# Antibody Substitutions Against a SufE Family Protein

The target is a SufE family protein from Salinimonas.

Target sequence: MLAGKTLSAPDSTNAIAHNEVAGCQSLVYLWASEASHKTACFQGWSDAKIIRGVLAVLLEKANALTYEQVLTFDFALYLDQIGLSRHLSQSRADGITQVISRLKTLAFTLQ

Starting antibody Fv, with heavy (HC) and light (LC) chains each numbered sequentially: VH: QVQLQESGPGLVKPSETLSLTCTVSGFSFNIDYSHWVRQAPGKGLEWLGVILILGIIYYNTPFTSRLTISVDTSKNQFSLKLSSVTAADTAVYYCARLQDDEDDHWGQGTLVTVSS VL: EIVLTQSPDFQSVTPKEKVTITCRASQSVFRLLHWYQQKPDQSPKLLIKHISTLESGIPSRFSGSGSGTDFTLTINSLEAEDAATYYCQQDGIDPDTFGQGTKLEIK

Every structure and effect described here is predicted, and none is measured.

## The light chain near target Trp45

The first mutant, HC I57S with LC F30V/R31Y, is predicted to diminish binding relative to the starting design, our initial template. LC Phe30 rests against target Ala9 and Trp45, whereas the smaller valine makes no lasting contact. LC Tyr31 replaces a salt bridge to target Asp47 with a hydrogen bond, and HC Ser57 meets target Met1. The pose also shifts, and HC Tyr33 loses its hold on target Lys49. The template stays.

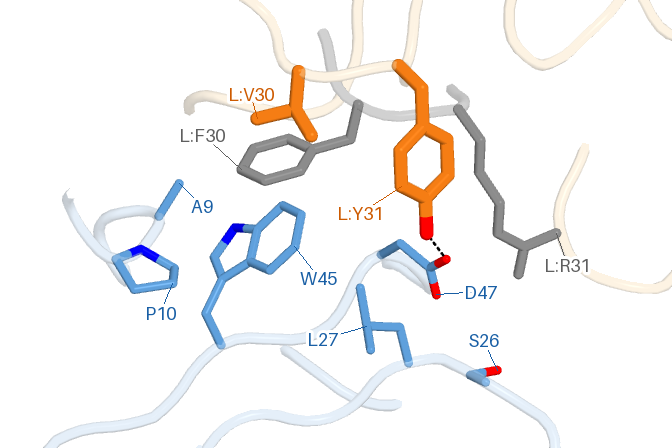
LC F30V/R31Y near target Ala9, Trp45 and Asp47, with old side chains gray, new ones orange and target residues blue. These views use one predicted model apiece and draw its polar contacts as dashes; a bond that most other predictions lack is treated as absent in the text.

With LC F30I/G92P, the modelled interaction gets much weaker. The mutant cannot be placed reliably, so its contacts are unknown. In the template, LC Gly92 just grazes target Trp45 and Arg52. Proline may distort this loop, although the loss of the LC Phe30 ring could also matter.

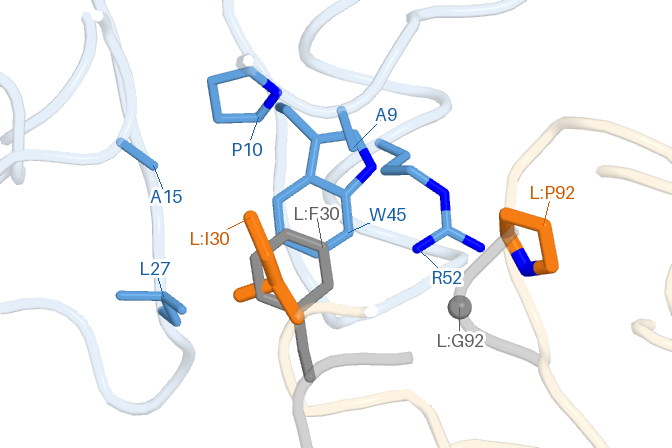
LC F30I/G92P beside target Ala9, Trp45 and Arg52.

## Target Glu60 and Asp47

HC I56R with LC D94G is predicted to boost binding. HC Ile56 lies against target Gly4, while the long, positive arginine forms a salt bridge with target Glu60. LC Gly94 gives up a hydrogen bond to target Thr6, and the bridge from LC Arg31 to target Asp47 also disappears. The new charge pair plausibly outweighs these losses, but neither substitution is tested alone. Both enter the template.

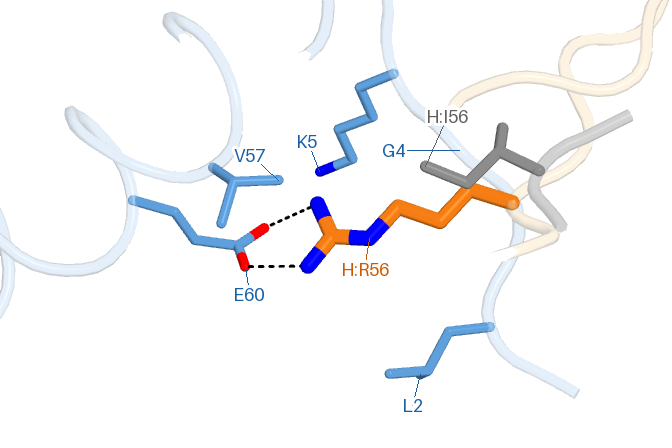
HC I56R with target Gly4, Val57 and Glu60.

Next, HC Y58V with LC L32N outperforms the template in silico. Tyrosine and valine at HC 58 both touch target Thr6. LC Leu32 sits against target Trp45 and Asp47, whereas asparagine hydrogen-bonds to the latter's backbone. An amide may suit this spot because it satisfies a polar group that leucine can only cover. The pair shares the credit and is carried forward.

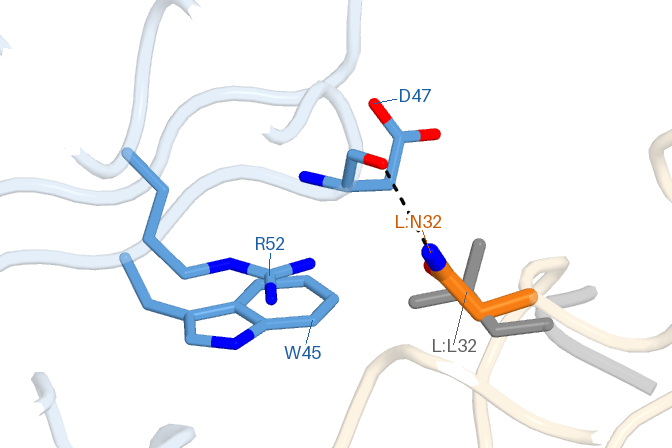
LC L32N among target Trp45, Asp47 and Arg52.

## The target segment from Trp45 to Ile50

HC D100E with LC F30M is predicted to be severely damaging. The longer HC Glu100 keeps the hydrogen bonds to the backbone of target Lys49 and Ile50 but no longer packs against the latter. LC Phe30 covers target Ala9, Pro10, Ala15 and Trp45, while methionine reaches only target Tyr29 and Trp45. Poorer packing at either site may be responsible, despite contacts gained elsewhere.

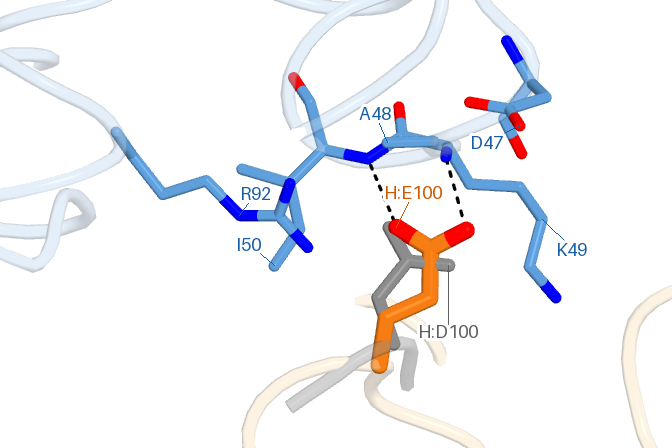
HC D100E near target Ala48, Lys49 and Ile50.

The mutant HC I57V with LC G92L underperforms badly in silico and yields no trustworthy pose. In the template, HC Ile57 hydrogen-bonds through its backbone to target Gly4, as LC Gly92 now does to target Trp45. Valine is a conservative replacement, so suspicion falls on leucine, which may crowd a close backbone approach.

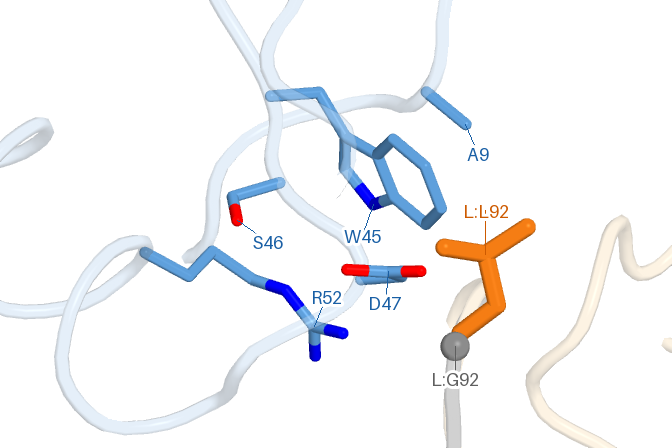
LC G92L, overlaid on the template's pose, near target Trp45, Ser46 and Arg52.

## The helical face around target Leu84 and His87

HC N30Y/I53V is predicted to be tolerated, with essentially no change in binding. HC Tyr30 leans on target His87, which asparagine hardly reaches. HC Val53 retains target Gly53 and Leu84 but, one carbon smaller than isoleucine, loses target Val54. Gain and loss may cancel, and the template is kept.

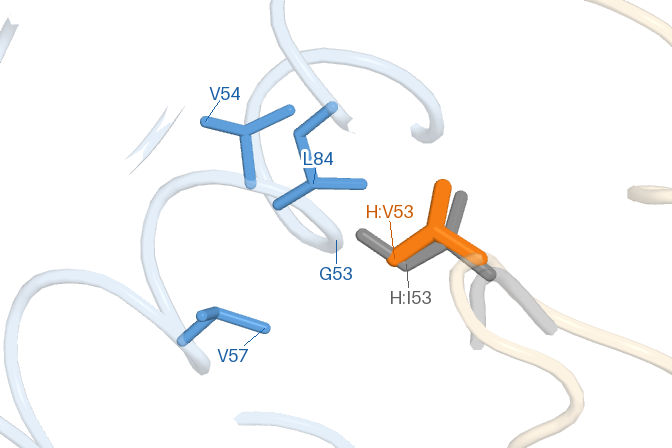
HC I53V facing target Gly53, Val54, Val57 and Leu84.

## The patch around target Ala9 and Trp45

Combining HC V58Y with LC G92M makes the modelled interaction far weaker. No dependable pose emerges to show what happens at target Thr6 or Trp45. Because earlier templates accommodate HC Tyr58, the likelier cause is methionine's bulk where glycine has no side chain.

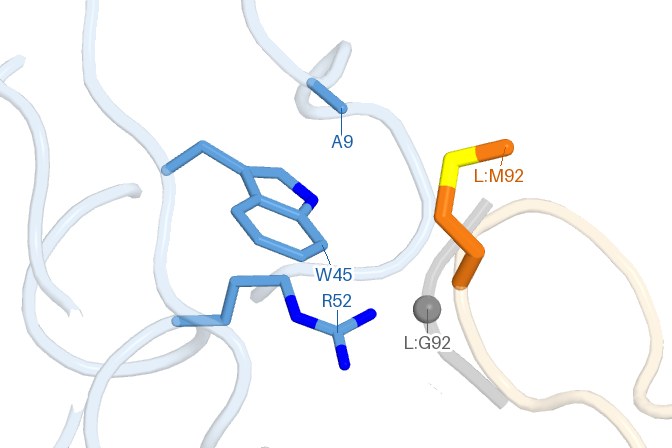
LC G92M with target Ala9, Trp45 and Arg52.

HC I57W with LC F30L is predicted to diminish binding. HC Trp57 still touches target Met1 but lacks the backbone hydrogen bond to target Gly4. LC Leu30 keeps target Pro10 and Trp45 while losing Ala9 and Ala15, suggesting that a flat ring spans this nonpolar patch better than a branched chain.

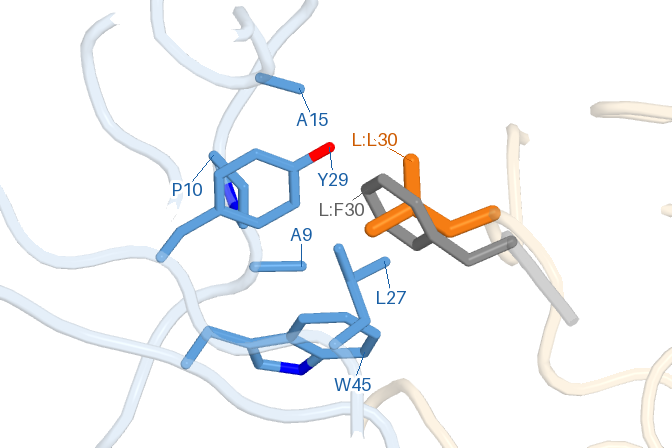
LC F30L against target Ala9, Pro10, Ala15 and Trp45.

## CDR-H3 and the backbone around target Lys49

HC N30L/L52M/D100N is predicted to be advantageous and becomes the template. HC Leu30 settles against target His87, and HC Met52 reaches target Thr6, where their predecessors make little or no contact. HC Asp100 bonds to the backbone of target Lys49 and Ile50; asparagine instead bonds to that of Asp47 and Lys49. Unlike a carboxylate, its amide can donate hydrogen bonds as well as accept them, which may suit this loop. HC Ile31 and Ile53 also gain packing, so the benefit cannot be assigned to one substitution.

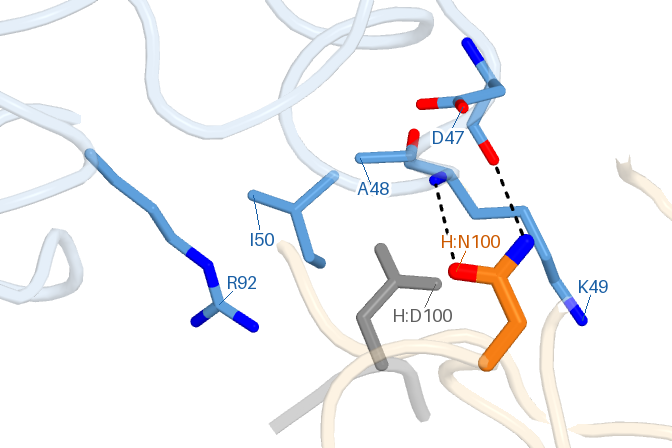
HC D100N beside target Asp47, Lys49 and Ile50.

HC Q99W with LC G92W underperforms this template in silico. HC Trp99 makes a backbone hydrogen bond to target Lys49, which glutamine only brushes. LC Trp92 lies against target Trp45 and Asp47, and its backbone bond moves from target Trp45 to Arg52. Meanwhile, HC Leu98 and Asn100 lose bonds to target Lys49 and Asp47, respectively. The large rings may add surface at the expense of existing polar contacts.

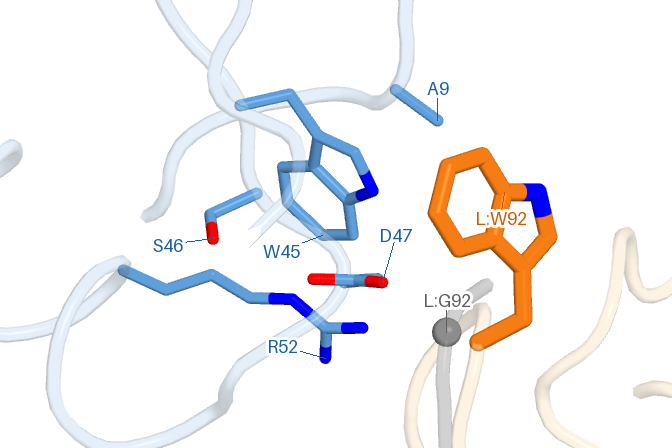
LC G92W near target Trp45, Asp47 and Arg52.

For HC L54G/N100D with LC N32L, the modelled interaction gets much weaker. HC Gly54 all but abandons leucine's hydrophobic contact with target Val57 and Leu84. The other two substitutions restore starting residues, and each removes a hydrogen bond to the backbone of target Asp47. Both kinds of loss probably contribute.

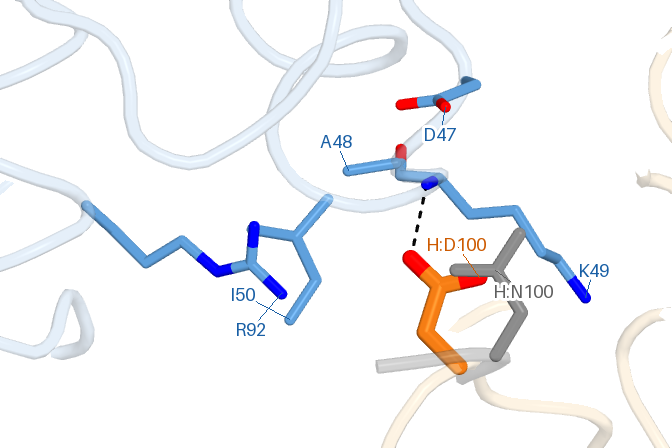
HC N100D with target Asp47, Ala48 and Lys49.

HC N100D with LC N32L/G92Y is predicted to diminish binding sharply. Both amide bonds to the target Asp47 backbone vanish again, along with one from LC His50. LC Tyr92 engages target Ala9 and Trp45, and LC Asp96 gains a salt bridge to target Lys5, apparently without compensating. HC Leu54 is intact here, which points toward the amides, although replacing LC Gly92 confounds the comparison.

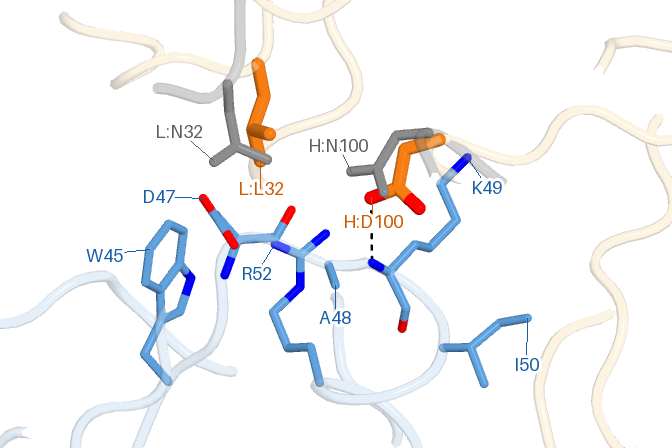
HC N100D and LC N32L around target Trp45, Asp47 and Lys49.

## CDR-L1 and CDR-L2

LC F30V/H50R leaves the modelled interaction about as strong as before and is not adopted. Of phenylalanine's partners, LC Val30 keeps only target Trp45, and LC Arg50 lacks histidine's bond to the target Asp47 backbone. New packing of LC Arg31 on target Asp47 and LC Ile93 on target Ala9 may compensate, but the contacts do not fully explain the result. The ring at LC 30 appears dispensable in this context.

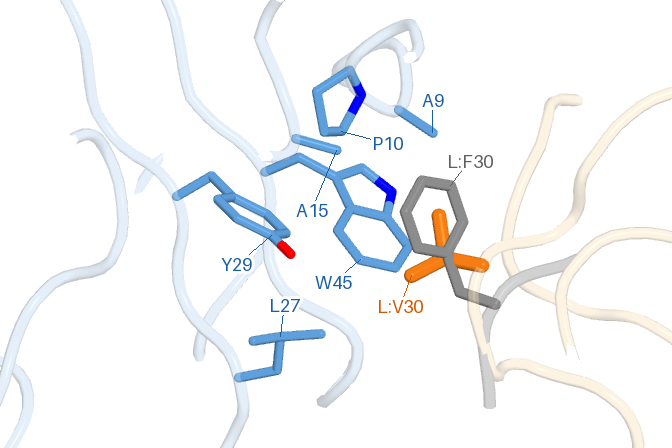
LC F30V beside target Ala9, Pro10, Ala15 and Trp45.

## CDR-H1 and CDR-H2

HC L30R/Y33L/R56E is predicted to be highly damaging. HC Arg30 keeps contact with target His87 and bonds to its backbone, but brings positive charge close to target Arg92. HC Leu33 preserves packing on target Lys49 and Ile50 without tyrosine's hydrogen bond. HC Glu56 reverses a charge and loses the salt bridge to target Glu60. Mismatched charges are a plausible cause, though the three effects cannot be separated.

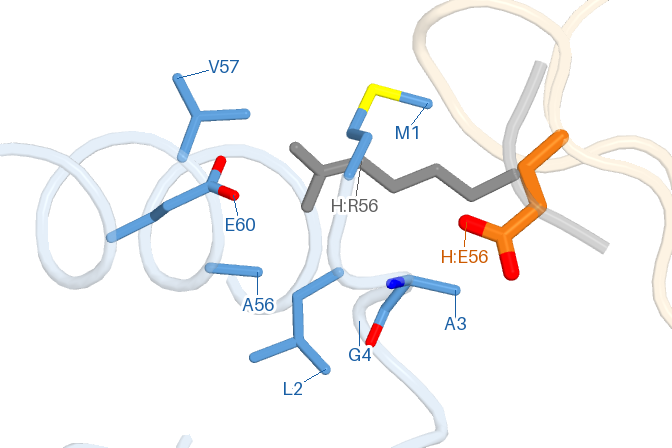
HC R56E near target Ala3, Gly4 and Glu60.

## The whole interface

The best design carries HC N30L/L52M/I56R/Y58V/D100N and LC L32N/D94G. It far outperforms the starting antibody in silico, and its interface is modelled with confidence.

Its sequence: VH: QVQLQESGPGLVKPSETLSLTCTVSGFSFLIDYSHWVRQAPGKGLEWLGVIMILGRIVYNTPFTSRLTISVDTSKNQFSLKLSSVTAADTAVYYCARLQNDEDDHWGQGTLVTVSS VL: EIVLTQSPDFQSVTPKEKVTITCRASQSVFRNLHWYQQKPDQSPKLLIKHISTLESGIPSRFSGSGSGTDFTLTINSLEAEDAATYYCQQDGIGPDTFGQGTKLEIK

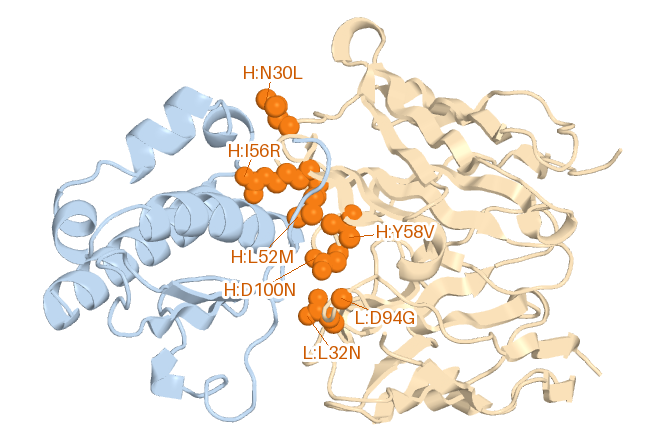
The final complex, with the target pale blue, the binder pale orange and side chains that differ from the start as orange spheres.

The predictions favor hydrogen-bonding partners for the target backbone from Asp47 to Lys49: short amides at LC 32 and HC 100, and tyrosine at HC 33. They also favor complementary charges, with HC Arg56 facing target Glu60, HC Asp101 and Glu102 facing target Arg92, LC Arg31 facing target Asp47, and LC Asp91 facing target Lys49.

Hydrophobic side chains supply the packing. HC Ile53 and Leu54 cover target Val57 and Leu84, HC Leu30 and Ile31 meet target His87, and LC Phe30 spans the patch around target Trp45, though valine there can be tolerated.

Because substitutions always come in groups, these preferences remain inferences. The predictions argue against stripping the side chain from HC 54, or placing positive charge at HC 30 or negative charge at HC 56. Most consistently, they favor keeping glycine at LC 92, since every mutant that replaces it underperforms in silico.